# Varying a nanobody against a Roadblock/LAMTOR2 domain protein

The target was a Roadblock/LAMTOR2 domain-containing protein from Nitrososphaerota: MVKTPADKWKDTVIKYRKQCQSILKISNSVRYAGVVNAYGRTLTGMVKPNLKPLLKSEQVKNEFFIISTLMSLRKETVSTVGKLEHVILQHQKVTIVILQKNNVTFYVSIDRKEKGLEKIIASIKKVI

The starting binder was a nanobody (VHH) of 122 residues: DVQLVESGGGLVQPGGSLRLSCAASGRIPIINGMGWFRQAPGKEREFIGAIDWFLGTTYYALSEKGRFTISRDNSKNTLYLQMNSLRPEDTAVYYCAASDVVAWHEKWYDYWGQGTLVTVSS

Computed backbone of the complex, before any changes:
């Protein structure tokens, strides 16, 4: 049976949503997990329940645009330096882990007090 | 852009029920979550609950005691809030809102309706 393009798109978003849910379950330290397309637009995302954001929605979306541009630039150098595995942005209050899979970007915000960051990154890679 | 229009507000006696509607139009595919909020006079806006627009899963504020039920009709792009056992303290302007994520705080919501007034008074 062949699904319509709209059905395939909904299935894709549901898959990403379930991946975001799984990422949130990796650790109580995970604050947000989202999936962003090549143009910096959010495809889906999930916030830890009852979490008050540190940044406004507009600020986060501006960051997504810049990140998607960076990911595009890094694709241009793959033949020279290999594929980008992940990016870590460490702030005083949060750590942001950015990973690309299948032409989408996973953006994961983690509490800075987290002590097991490498294990969390490995777990994210298994889920995506 | 997304446009949201609430309806169904009005005057109701304590113990009564109301169903609020929120019709969504415009760029519907960008919506991943929708939520209900309320703001009583002189108070900050309060989260009531949200729905995962694709999966239909509902989430409610921890303070919510089960008197309100969120549902949707995807064929009409409409969100509902069923309010039962209404009390005078439920008097507020009720807002629906939409987001490109599933979230529990107003700062994650970019699209807002203009609100519908609910007054609970004997």
């Amino acid at each position: 049976m062949v699904k319509t393009p709209a059905d395939k798109w909904k299935d894709t978003v549901i898959k990403y949503r379930k991946q975001c849910q799984s990422i949130l379950k990796i650790s109580n330290s995970v604050r947000y997990a989202g999936v962003v397309n090549a143009y910096g637009r959010t495809l889906t995302g999930m916030v830890k329940p009852n979490l008050k954001p540190l940044l406004k929605s507009e600020q986060v979306k501006n960051e997504f645009f810049i990140i998607s541009t960076l990911m595009s630039l890094r694709k241009e150098t793959v033949s020279t330096v290999g594929k980008l595995e992940h990016v870590i942005l460490q702030h005083q209050k949060v750590t942001i882990v950015i990973l690309q899979k299948n032409n989408v970007t996973f953006y994961v915000s983690i509490d800075r007090k987290e002590k097991g960051l490498e294990k969390i990154i490995a777990s994210i890679k298994k889920v995506i | 852009d997304v446009q949201l229009v609430e309806s169904g507000g009005g005057l109701v006696q304590p113990g009564g029920s109301l169903r609020l509607s929120c019709a969504a139009s415009g760029r519907i595919p960008i919506i991943n979550g929708m939520g209900w909020f309320r703001q009583a006079p002189g108070k900050e806006r309060e989260f009531i609950g949200a729905i995962d627009w694709f999966l239909g899963t509902t989430y409610y504020a921890l303070s919510e005691k089960g008197r309100f039920t969120i549902s949707r009709d995807n064929s009409k792009n409409t969100l509902y809030l069923q309010m039962n056992s209404l009390r005078p303290e439920d008097t507020a302007v009720y807002y629906c809102a939409a987001s490109d994520v599933v979230a529990w705080h107003e700062k994650w919501y970019d699209y807002w309706g203009q609100g519908t007034l609910v007054t609970v008074s004997s």

The site centred on a target strand running from L43 to V47, flanked by loops and by helices bearing basic residues such as R17 and K61. The nanobody's CDR3 lay along that strand, CDR2 faced the helix carrying R17, and CDR1 touched both. Residues are numbered sequentially along each chain, not by an antibody scheme, and every substitution was in the binder. All structures and binding outcomes here came from computational prediction, and none was measured.

1. N32A, in CDR1, was predicted to weaken binding relative to the starting design. The asparagine had rested against target R17 and T44, hydrogen bonding to them and to the backbone of L43. An alanine side chain cannot make such bonds, which may be why the candidate had no reliable placement on the target. The starting design remained the incumbent, meaning the best so far.

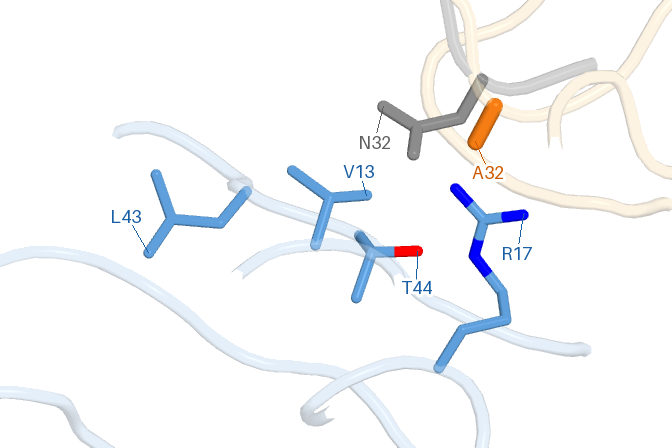
N32A is shown with the old side chain in gray, the new one in orange, and target residues V13, R17, L43 and T44 in blue. Each close-up shows one of several predicted models, with close polar atoms joined by dashes; a bond that most other predictions lack is treated as absent in the text.

2. F54Y, in CDR2, was predicted to stabilize the complex. The ring still lay against target K10 and V13, and the tyrosine added a hydrogen bond to target W9. A polar tip on a large side chain seemed to suit this patch of helix. This candidate became the incumbent.

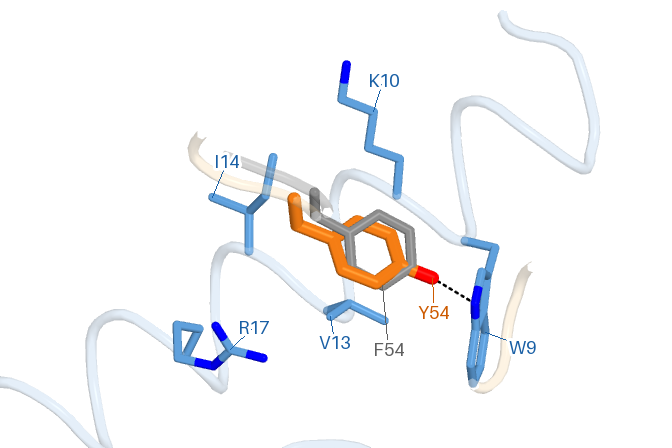
F54Y is shown beside target W9, K10, V13, I14 and R17.

3. Y54R was predicted to be neutral. Arginine kept the contact with target V13 but gave up W9 and K10. Binder N32 also lost touch with target R17, as did binder L55 with target I14. The contacts did not explain why these losses cost so little, but an aromatic ring was apparently optional here. The incumbent kept Y54.

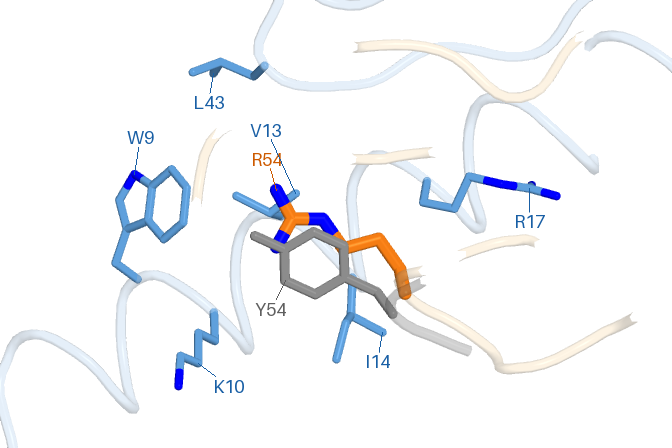
Y54R is shown with target W9, K10, V13, I14 and R17.

4. L55Y+W104E was predicted to destabilize the complex severely, and no trustworthy bound arrangement emerged. In the incumbent, L55 of CDR2 touched target I14, while W104 of CDR3 covered target M46, V47, K48 and P49. Replacing that broad ring with a charged group could have removed important packing, although the bulkier residue at 55 may also have contributed. Neither substitution was kept.

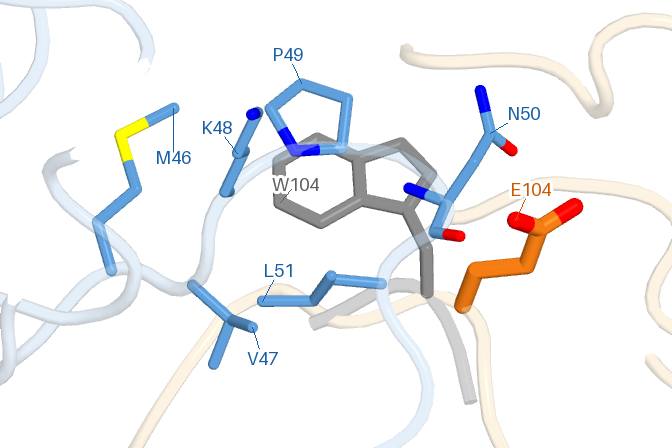
W104E is laid onto the earlier design's pose, beside target M46, V47, K48 and P49.

5. For V101Y+V102H, in CDR3, the predicted effect was strongly negative. V101 had sat against target Y32 and G45. V102 had touched target R17 while its backbone hydrogen bonded to those of G45 and V47, as neighbouring strands do in a sheet. Such close pairing probably left little room for larger rings, though either substitution could have been responsible. The candidate could not be placed with confidence and was dropped.

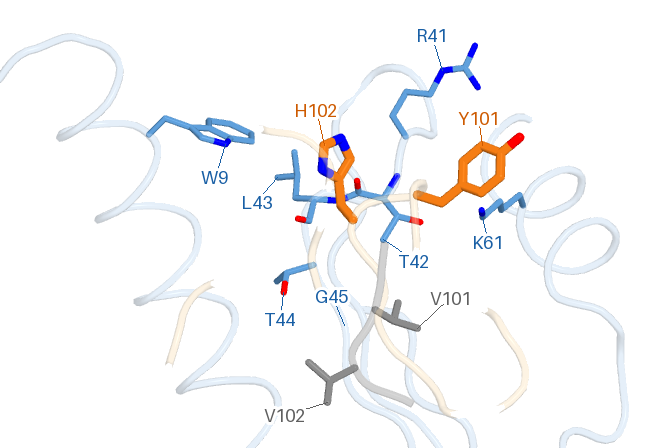
V101Y+V102H is overlaid on the earlier design's pose, near target T42, L43, T44 and G45.

6. D100G, in CDR3, was predicted to leave binding about the same. The aspartate had contacted target T42 and formed a salt bridge with K61, whereas glycine only grazed T42, T44 and G45. The hydrogen bond from binder Y54 to target W9 also disappeared. Neither polar link looked essential, and the incumbent stayed.

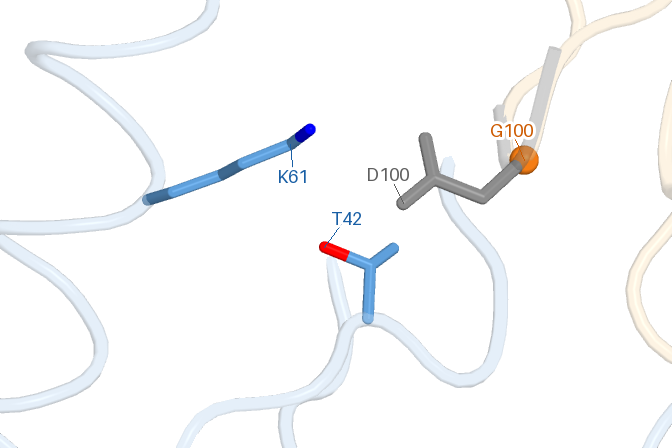
D100G is shown with target T42 and K61.

7. The predicted effect of H105E+D110Q, both in CDR3, was neutral. Glutamate lay against target K52 and P53 as histidine had, and glutamine preserved the hydrogen bond to target S57. Target K61 lost its salt bridges to binder positions 100 and 110, while binder Y54 gained contact with target I14. Charge pairing with K61 again seemed to matter little, perhaps because water competes well for surface charges. The pair was not carried forward.

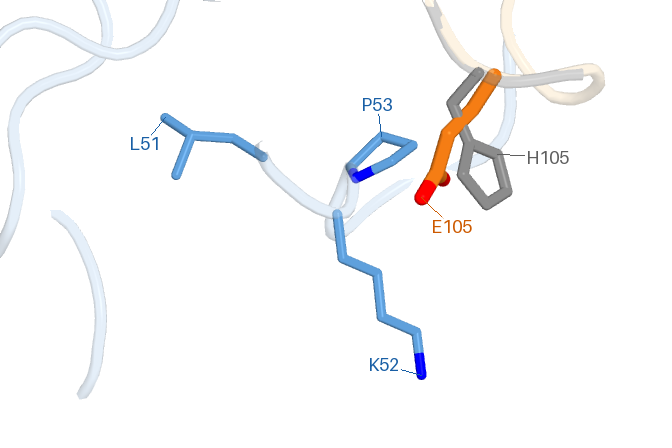
H105E is shown next to target L51, K52 and P53.

8. Y59D, in CDR2, was predicted to diminish binding. The incumbent's tyrosine leaned on target M46, but aspartate found no lasting partner, and the binder's framework residue L62 lost its contact with target N50. A short, charged side chain was probably a poor replacement for a ring beside methionine. Y59 was retained.

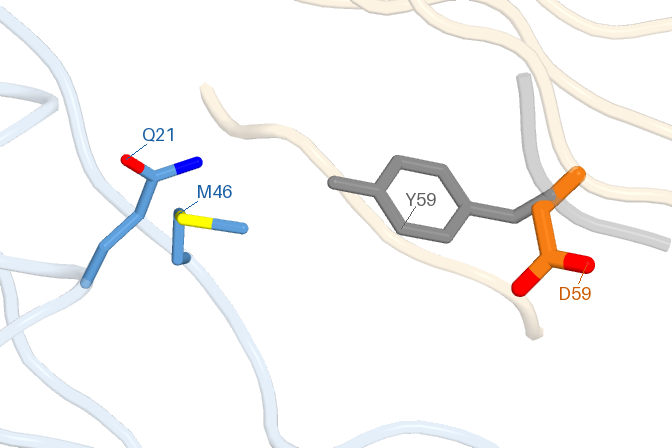
Y59D is shown with target Q21 and M46.

9. W104F+W108F, in CDR3, was predicted to strengthen binding. F104 covered the same target stretch as tryptophan had, from M46 to P49. F108 held on to target V47 and P53 but no longer reached Y32, and binder D100 lost its salt bridge to target K61. The smaller rings preserved most of the packing, but the contacts offered no clear reason for the gain. Both substitutions entered the new incumbent.

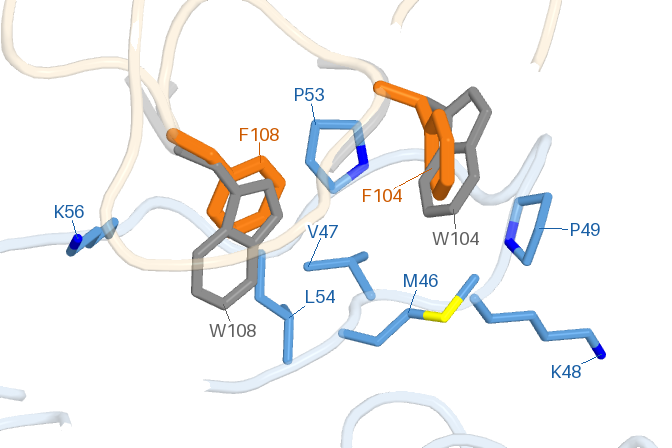
W104F+W108F is shown against target M46, V47, K48, P49 and P53.

10. P29L, in CDR1, made no appreciable difference to predicted binding. Proline had only brushed target W9, whereas leucine settled against it and added a hydrogen bond involving the backbone. Losing proline's rigidity may have offset the closer contact. The incumbent was unchanged.

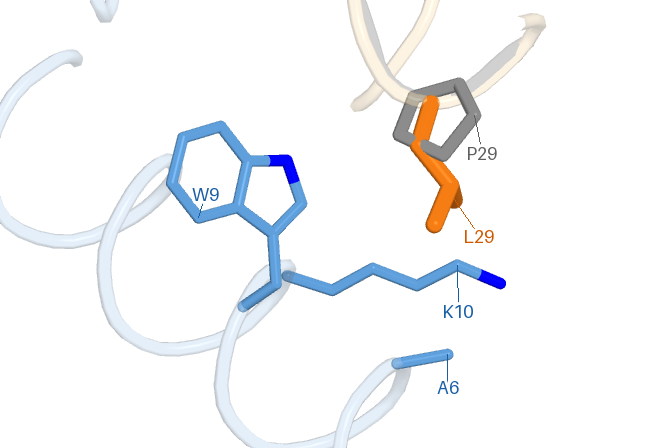
P29L is shown near target A6, W9 and K10.

11. D52Y, in CDR2, was predicted to be highly deleterious. The aspartate had formed a salt bridge with target R17, and the tyrosine variant had no dependable bound position. Lost charge, added bulk or both could have been the cause, since binder V102 also sat against this arginine. D52 stayed.

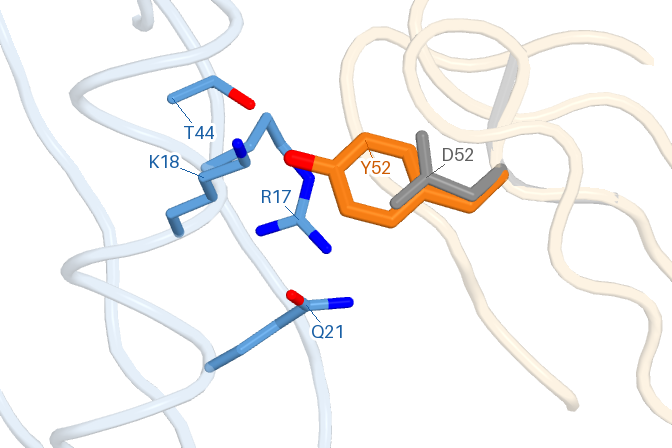
D52Y is laid onto the earlier design's pose, with target R17, K18, Q21 and T44.

12. V102T was predicted to weaken binding sharply, leaving the nanobody's placement uncertain. In the incumbent, this valine nestled against target R17 and M46 while its backbone paired with G45 and V47. Threonine has nearly the same shape but carries a hydroxyl in place of a methyl group, so the likely problem was polarity in a snug, nonpolar contact. The valine was kept.

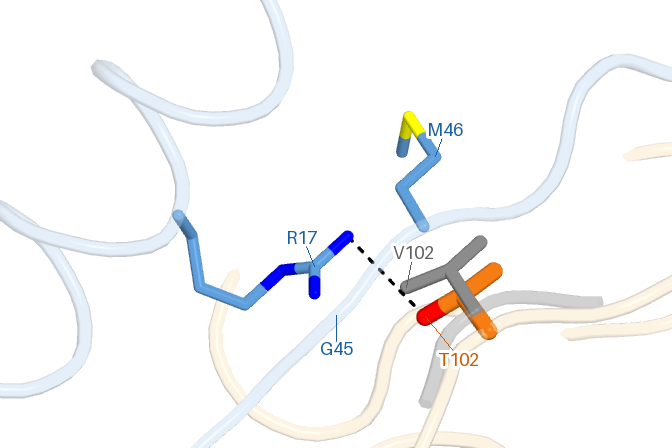
V102T is shown among target R17, G45 and M46.

13. S99D+F104Q, in CDR3, had a large negative predicted effect and gave no convincing complex. S99 had made no persistent contact with the target, while F104 had covered target M46 through P49. As in candidate 4, a polar residue at 104 accompanied a steep decline, hinting that the ring mattered. Neither candidate isolated that position, however, and a new charge at 99 might have disturbed the loop. The incumbent stood.

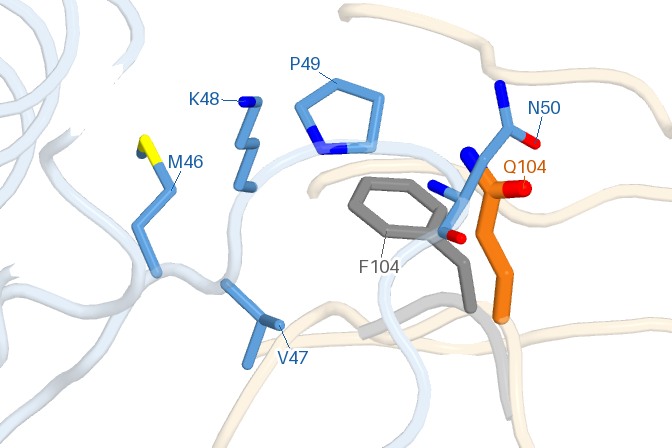
F104Q is shown beside target M46, V47, K48, P49 and N50.

14. N32S+A103K was predicted to diminish binding greatly. N32 had hydrogen bonded to target T44 and the L43 backbone, and A103 of CDR3 had touched target V47. Serine may have been too short to keep those bonds, or lysine too large and charged to sit by the valine. With no reliable structure, the possibilities could not be separated, and both substitutions were discarded.

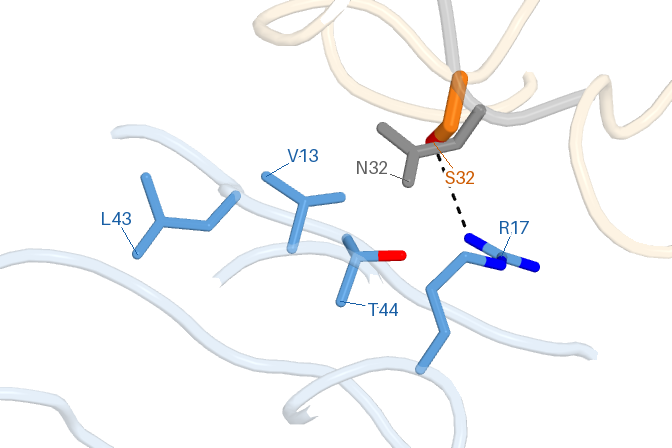
N32S is shown with target V13, R17, L43 and T44.

15. K107D+F108W, in CDR3, was predicted to boost binding. The incumbent's K107 had no stable partner, whereas D107 lay against target K56 and formed a backbone-to-backbone hydrogen bond with S57. The restored tryptophan kept target V47 and P53, regained Y32 and also reached S57 and V60. Binder D100 recovered its salt bridge to target K61. An acidic residue may have let the loop settle closer to this lysine-rich surface, though the gain belonged to the pair, which was carried forward.

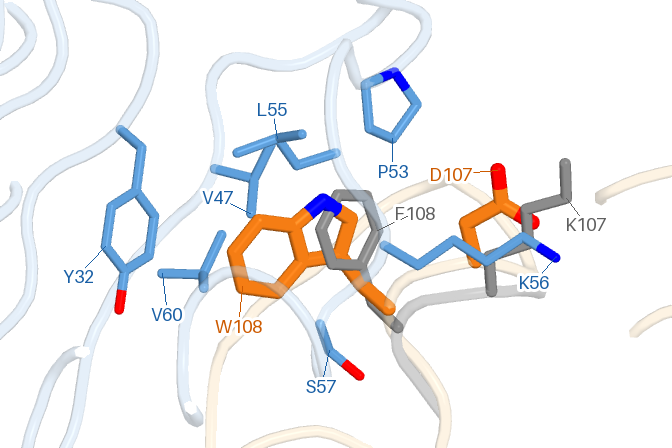
K107D+F108W is shown with target Y32, V47, P53, K56, S57 and V60.

Candidate 15 was the best design overall. It differed from the start by F54Y+W104F+K107D, ranked far above it, and had a confidently predicted interface.

Its sequence was: DVQLVESGGGLVQPGGSLRLSCAASGRIPIINGMGWFRQAPGKEREFIGAIDWYLGTTYYALSEKGRFTISRDNSKNTLYLQMNSLRPEDTAVYYCAASDVVAFHEDWYDYWGQGTLVTVSS

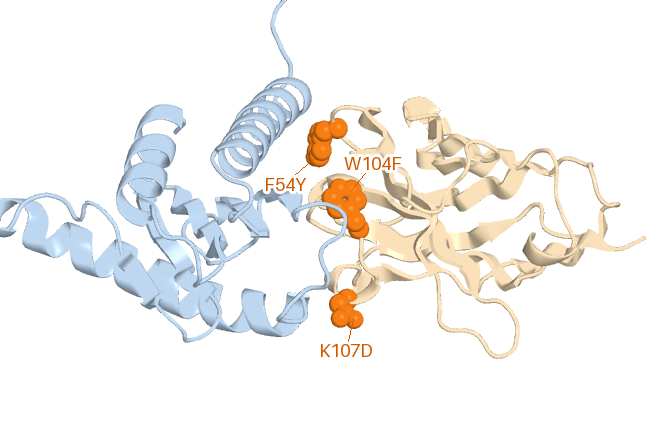
The whole final complex is shown with the target in pale blue, the binder in pale orange, and the side chains that differ from the start as orange spheres.

Against this target, the predictions favored a CDR3 whose backbone paired with the target strand at G45 and V47, with a compact, nonpolar valine at binder position 102. Around that core, they favored N32 for hydrogen bonds to target L43 and T44, a small acidic D52 facing target R17, and the ring of Y59 against target M46. Aromatic residues at binder positions 104 and 108 covered the surface around target V47, P49 and P53. The best combination joined F104 and W108 with D107 beside target K56, and tyrosine was preferred to phenylalanine at binder position 54.

The predictions disfavored alanine at binder position 32, tyrosine at 52, aspartate at 59 and even a modestly polar threonine at 102. Evidence from paired substitutions alone also argued against bulk at 101 to 103 and polar residues at 104. Binder positions 29, 100, 105 and 110 tolerated the changes tried, and salt bridges to target K61 appeared dispensable.